# Minibinder variants against a methylated-DNA-[protein]-cysteine S-methyltransferase DNA binding domain-containing protein

The target is a methylated-DNA-[protein]-cysteine S-methyltransferase DNA binding domain-containing protein from Planctomycetota.

Target sequence: MASTRAAEVAEVLWELKRAGKVATYTAIARRAGFSAGANGRAMKACLKTIRRDWPHLQWWRAISDDKTVKAGGEQEGHLKEIGIEPSGDPQDGRASLIVEDEAVMNWEAAEETEAAELG

Starting minibinder: QRRLSAREIRRELLRPALEHMREARRSGSSRERYEAADRAFDEFMQADSFEGMSLDEALRLFEAFFPAA

Modelled complex:
């Protein structure tokens, strides 16, 4: 049986994929009904499980709250493919991301759109 | 025989679909079989063909996407 927390995060990641958006650890955890924990520790644990058990889900759409990634890492490569570029030189092995507002998931706007379509 | 929107059906079947894929991975399925399941999952999650189906009809289509190993 899939853990409740990991399954909820997987559902949120699917929502992000459908919308073509990214979201921070805190935003995803709130949507999934838990706290991301100190430095996103709880979310990182969920993402490790998702990468292991469902490797085809787009785990990389979950970004750390400080909007950085491991420089030269797999996540950076995926984000570049959808137009989210690093800015400047890496600091301590991490690259800062240029994340435009329209690239970030907004569940309120999406829910209002879905309600209008149903109503 | 309630008719459901595609969104309602996806919400009902998402966790079963996730668990089916997890079990296929645990069973030691070949890489090709797992990759086919990945494509089926994508098609399943994006299919508008579920619109207006009953849950029973959607479950039959679900079995076509995720056949028992």

All structures and binding outcomes here were computational predictions, and none was measured.

## R11→E and L18→A

The variant with R11→E and L18→A was a poorer predicted binder than the starting design, the first baseline. In the binder's first helix, L18 had rested against target A10 and W54 and made a backbone hydrogen bond to W54, while R11 had no consistent partner. The variant could not be placed reliably. Alanine probably left a hydrophobic space unfilled, although the charge reversal may have contributed.

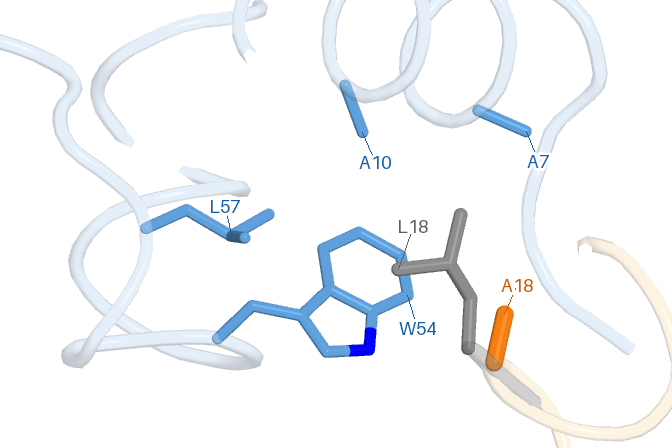
L18→A overlaid on the earlier pose near target A7, A10, W54 and L57, with the old side chain gray, the new one orange and target residues blue. Each close-up shows one of several predicted models, with close polar atoms joined by dashes; some don't hold up in repeat predictions, and the text doesn't count them.

## R10→E and Y34→D

Combining R10→E with Y34→D was predicted to destabilize the complex. Binder Y34, in the second helix, had covered target P55 and H56 and hydrogen-bonded to H56, whereas R10 made no lasting contact. No dependable pose emerged, plausibly because a short, charged aspartate is a poor cover for two rings.

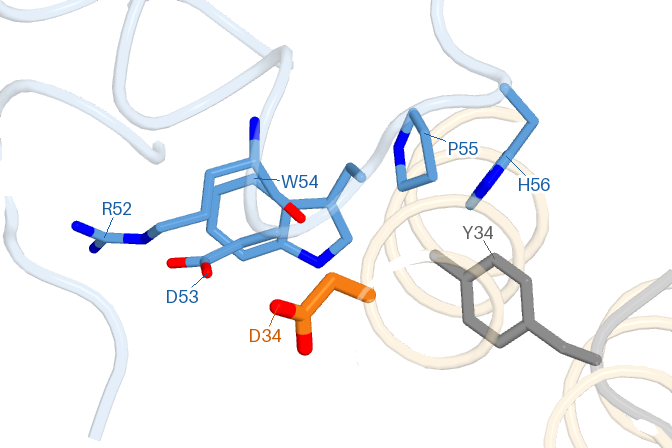
Y34→D overlaid on the earlier pose near target W54, P55 and H56.

## E19→K and Y34→F

E19→K with Y34→F was inferior by the score. Binder E19 had only grazed target M1 and A2. Phenylalanine kept the ring at 34 but lacked the hydroxyl for hydrogen bonding to target H56. With the pose uncertain, that loss could not be separated from the charge reversal at 19.

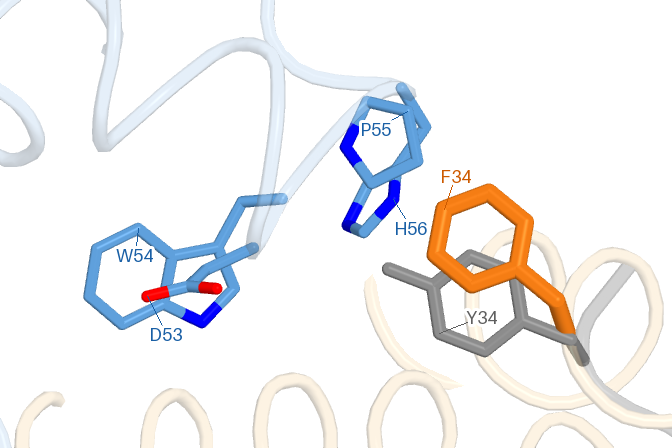
Y34→F overlaid on the earlier pose beside target P55 and H56.

## R7→E and M45→L

R7→E and M45→L left predicted binding about the same, and neither was kept. The binder's new E7 formed a salt bridge with target R18, and L45 lay against target W14 as methionine had. Elsewhere, binder L14, L18 and R26 gained contacts with target W14, E11 and D53, respectively, while Y34 stopped packing against target H56. These shifts may have offset one another.

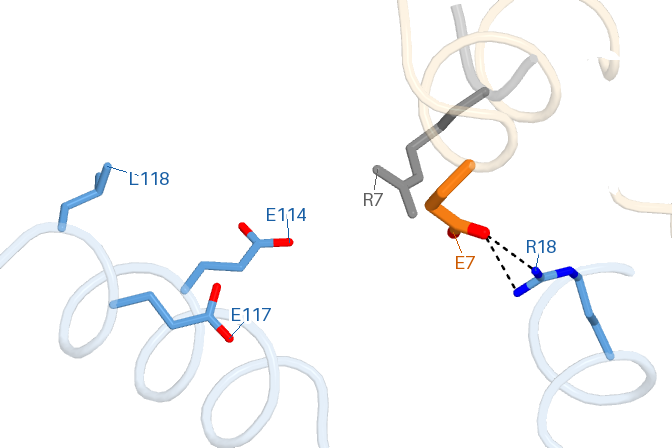
R7→E with target R18, E114, E117 and L118.

## L14→H and R25→D

The pair L14→H and R25→D gave a poorer predicted binder, with no reliable placement. Binder L14 had leaned on target E11. Binder R25 had hydrogen-bonded to the backbone of target R52 and lain against D53 and P55. Aspartate cannot normally donate that bond and would bring negative charge near target D53, a possible cost alongside the more polar side chain at 14.

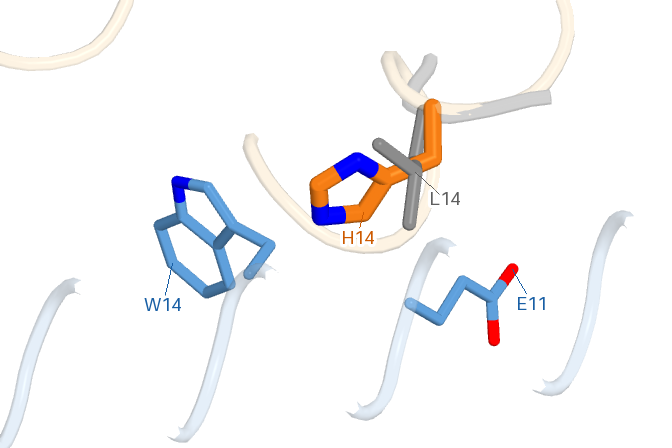
L14→H overlaid on the earlier pose near target E11 and W14.

## R25→N and F41→L

R25→N together with F41→L was superior by the score and became the baseline. Binder N25 preserved the hydrogen bond to the target's R52 backbone and the contact with P55, but no longer packed against D53. A short, neutral donor therefore seemed sufficient here. In the second helix, F41 had met target L57, whereas L41 only brushed target W14. The contacts did not explain the gain or show which change supplied it.

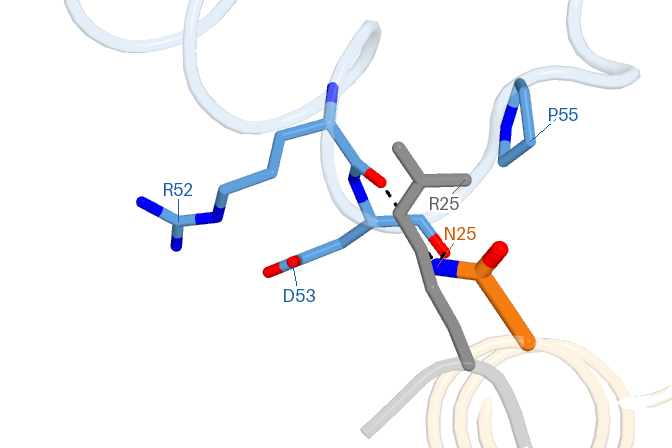
R25→N beside target R52, D53 and P55.

## E19→F and R26→S

E19→F and R26→S were predicted to destabilize the complex greatly, and the pose became uncertain. Binder E19 had been in only marginal contact with target M1 and W54, and R26 had no regular partner, so lost contacts offered little explanation. Removing two charged, helix-friendly residues might have affected the binder itself.

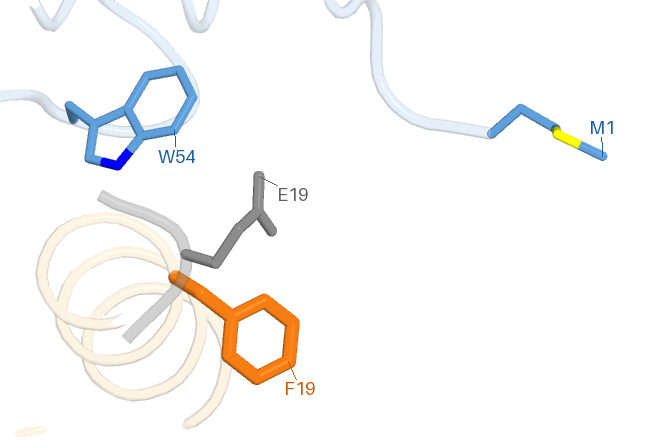
E19→F near target M1 and W54.

## R22→E and E51→L

The variant carrying R22→E and E51→L was far inferior by the score and had no trustworthy pose. Binder R22 had formed a salt bridge with target D53 and lain against W54, while E51, in a binder loop, had no persistent target contact. Turning the attraction to D53 into repulsion was the likelier cause.

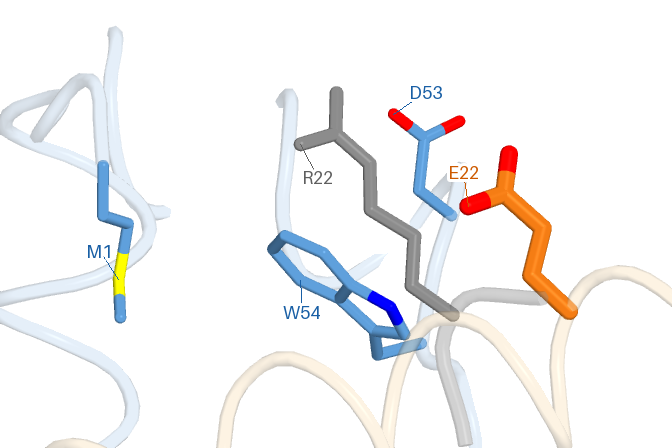
R22→E near target D53 and W54.

## R7→E and M21→L

With R7→E and M21→L, the design was about level by the score, and the baseline stayed. Binder R7 had touched target E114, but E7 found no regular partner this time. M21 had rested on target H56, whereas L21 just skimmed W54. Binder Y34 also lost its hydrogen bond to H56, and D38 its packing there. These particular contacts appeared dispensable in this setting.

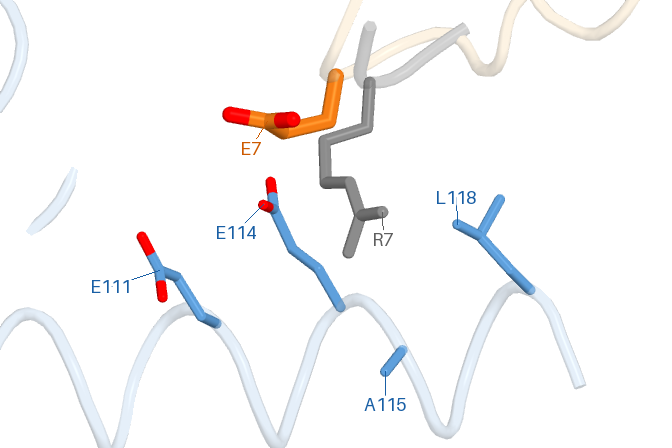
R7→E near target E111, E114, A115 and L118.

## R10→A and N25→F

R10→A plus N25→F produced a much poorer predicted binder that could not be positioned with confidence. Alanine removed a positive charge close to target R18, which might have been expected to help. Phenylalanine, however, could not replace binder N25's hydrogen bond to the target R52 backbone, and its bulk may have crowded target P55.

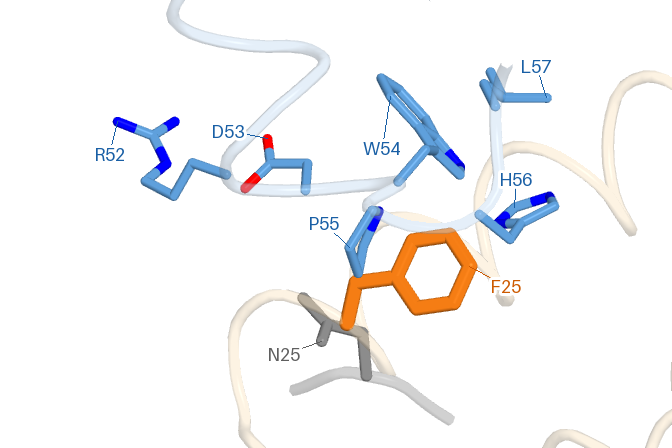
N25→F overlaid on the earlier pose near target R52, D53 and P55.

## L18→I and E19→W

The neighboring changes L18→I and E19→W were predicted to destabilize the complex severely, leaving no credible pose. Binder L18 had fitted against target A10 and W54, with its backbone hydrogen bond to W54. Isoleucine branches closer to the backbone and may have fitted that space badly. The large tryptophan, replacing a glutamate that hardly reached the target, could equally have interfered.

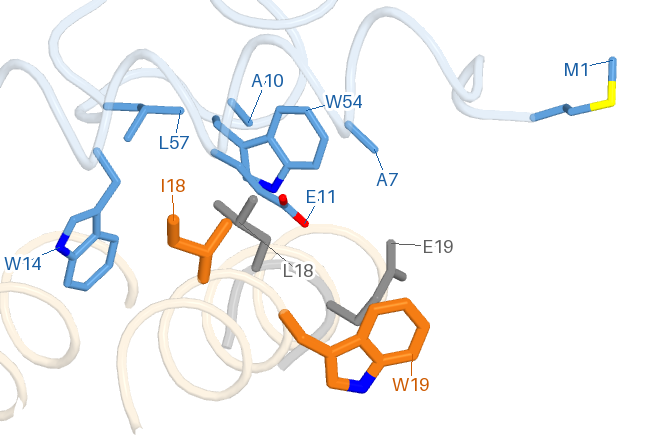
L18→I and E19→W among target M1, A7, A10, W54 and L57.

## R15→Y and R22→E

R15→Y with R22→E was a far poorer predicted binder, and its placement was unresolved. In this baseline, binder R15 had salt bridges to target E8 and E11, and R22 had one to target D53. Both arginines faced acidic residues, so neutralizing one and reversing the other probably removed much of the first helix's electrostatic attraction.

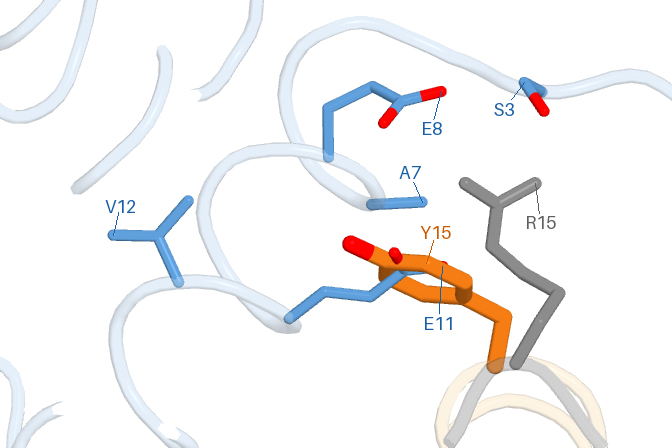
R15→Y overlaid on the earlier pose near target A7, E8 and E11.

## Y34→L and L59→I

Y34→L and L59→I were predicted to stabilize the complex, and both entered the baseline. Binder L34 still covered target P55 and H56, without tyrosine's hydrogen bond. One helical turn away, binder D38 gained a hydrogen bond to target W14 and a salt bridge to K17. Position 59, in the third helix, had no sustained target contact either way.

Leucine may have let the second helix settle more favorably, although an indirect effect of I59 remained possible. The result also suggested that the missing hydroxyl alone did not explain the earlier F34 variant.

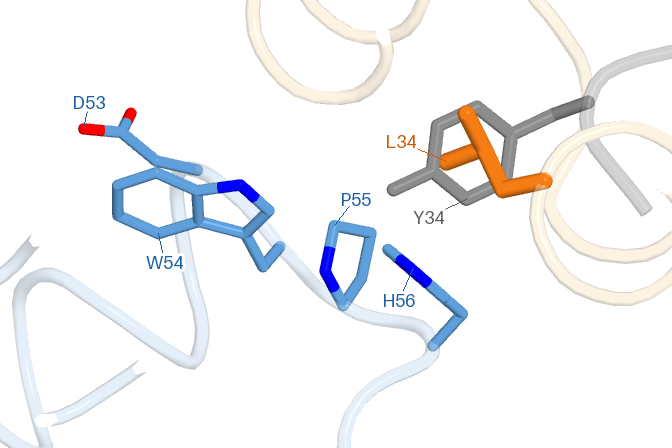
Y34→L beside target P55 and H56.

## L14→H and M45→E

L14→H combined with M45→E was far inferior by the score, despite retaining a defined pose. Binder H14 touched target E11 and W14 as leucine had. E45 traded methionine's packing on target W14 for a salt bridge with R18, while binder L18 and D38 picked up packing against W14. The added contacts evidently did not compensate, perhaps because both changes put polar groups where nonpolar ones had shielded the tryptophan.

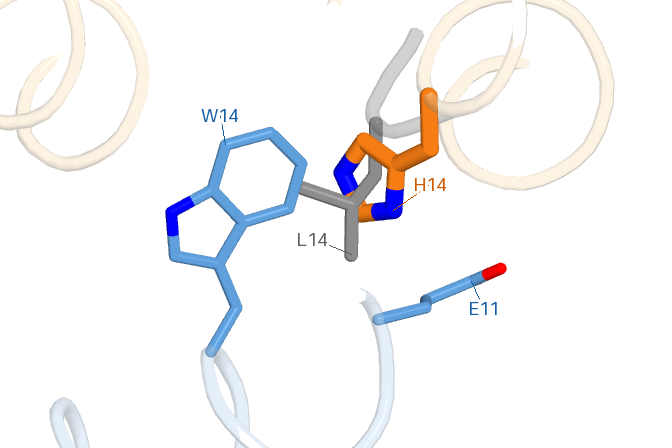
L14→H against target E11 and W14.

## R26→A and L34→D

Introducing R26→A and L34→D made a much poorer predicted binder with no settled pose. Binder R26 had only lightly touched target D53, but L34 had covered P55 and H56. This second setback with aspartate at 34, beside a different accompanying change, supported a preference for nonpolar packing there.

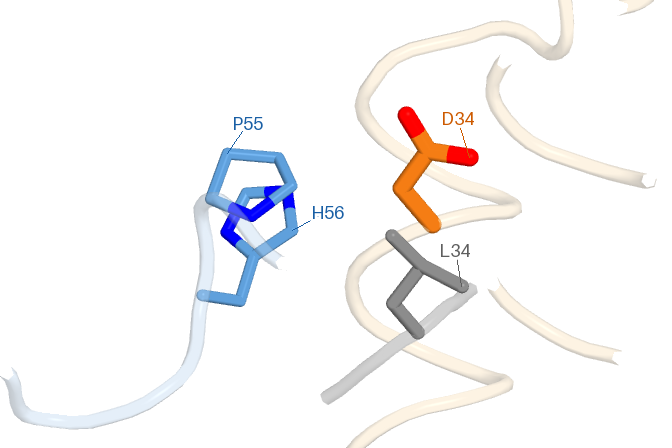
L34→D near target P55 and H56.

## R15→Y and E19→K

R15→Y and E19→K were predicted to destabilize the complex substantially, and no convincing pose was found. Binder R15 had lain along target A7 and E11 and paired with the charges of E8 and E11, which tyrosine could not do. E19 had only skirted target A7 and W54. The lost salt bridges were a plausible cause, but every variant altering position 19 had also fared poorly.

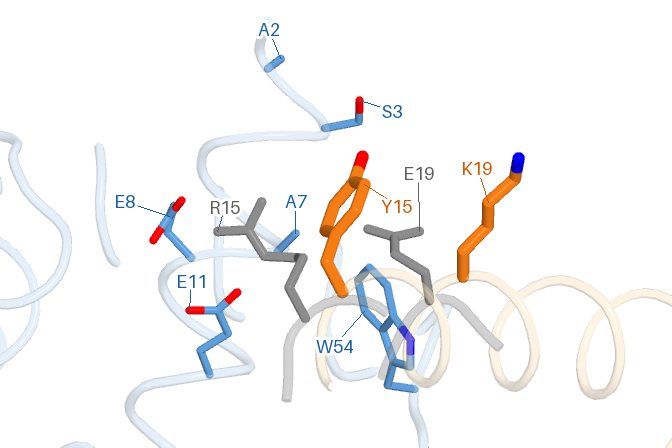
R15→Y and E19→K overlaid on the earlier pose near target A7, E8, E11 and W54.

## D38→Y and D42→E

D38→Y with D42→E was inferior by the score. Binder Y38 packed against target H56 and L57 but gave up aspartate's hydrogen bond to W14 and salt bridge to K17. At binder position 42, the longer glutamate touched target W14 and paired with K17 instead of R18. Binder E35 gained contact with target H56, while M21 lost H56 and L34 lost P55. The extra bulk may have displaced the second helix, and the two basic target residues now had only one acidic partner.

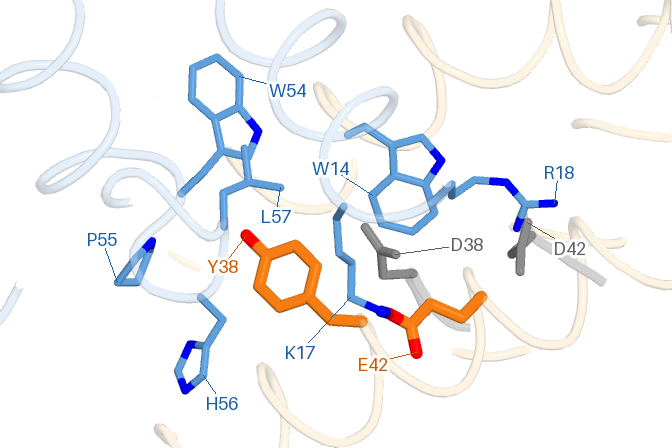
D38→Y and D42→E among target W14, K17, R18, H56 and L57.

## D48→G and S49→V

The changes D48→G and S49→V gave a far better predicted binder, which became the baseline. Both lay in a binder loop and had no consistent target contact before or after. In the second helix, binder E35 gained packing against target H56, and D42 against W14. A changed loop conformation might have repositioned that helix, but the contacts did not establish why the gain was so large or which change mattered.

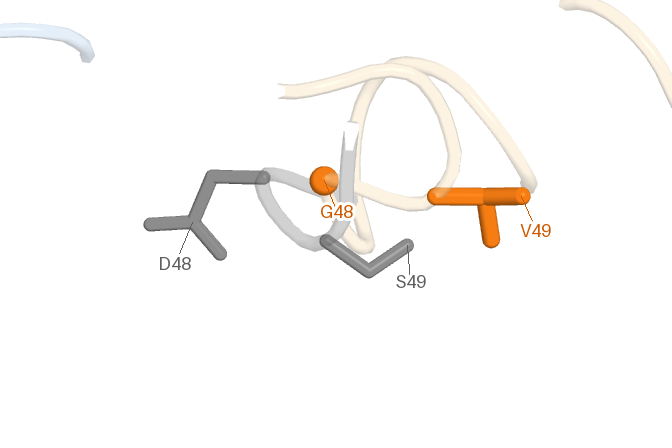
D48→G and S49→V, with no target residue close enough to be drawn.

## D38→R and D42→F

D38→R and D42→F were far inferior by the score, and the pose was no longer reliable. Binder D38 had hydrogen-bonded to target W14 and H56 and formed a salt bridge with K17. D42 had rested on W14 and paired with target R18. The variant removed both negative charges and placed a positive one near K17, which probably spoiled the match to this basic patch.

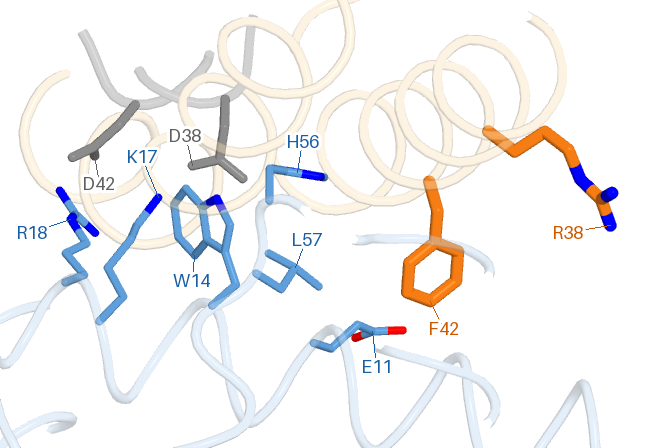
D38→R and D42→F overlaid on the earlier pose near target W14, K17, R18 and H56.

## The overall best design

The best design carried R25→N, Y34→L, F41→L, D48→G, S49→V and L59→I. It was a far better predicted binder than the starting design, and its interface was modelled with confidence.

Final sequence: QRRLSAREIRRELLRPALEHMREANRSGSSRERLEAADRALDEFMQAGVFEGMSLDEAIRLFEAFFPAA

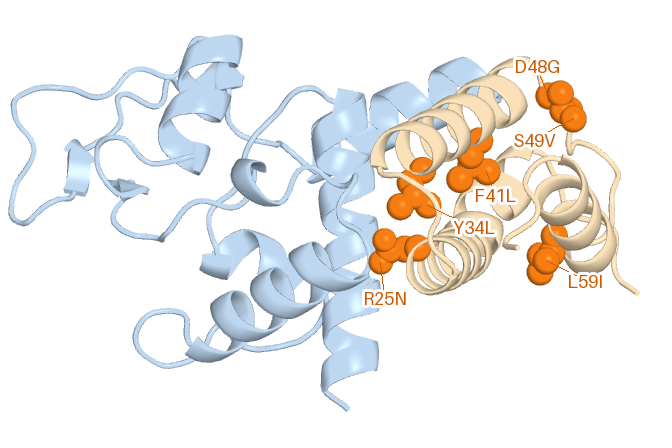
The final complex, with the target pale blue, the binder pale orange and side chains that differ from the start as orange spheres.

## What the predictions favor

The predictions favored nonpolar cover for the target's rings. Binder L14, L41 and M45 gathered around target W14, binder L18 fitted against target A10, E11, W54 and L57, and binder L34 covered target P55 and H56. Leucine at 45 appeared tolerable. Variants with polar residues at 14 or 45, alanine or isoleucine at 18, or aspartate at 34 were disfavored.

Around that packing, the preferred charges complemented the target: binder R15 faced target E8 and E11, binder R22 faced target D53, and binder D38 and D42 faced target K17 and R18. Variants that removed or reversed these charges scored worse. Position 25 suited a hydrogen-bond donor for the target backbone, such as asparagine, rather than an acid or a bulky nonpolar ring.

Away from the main contacts, the predictions favored keeping binder E19 and the G48 and V49 loop, for reasons that remained unclear. Because changes always came in pairs, these preferences were inferred from patterns across variants, and none was established for a single position alone.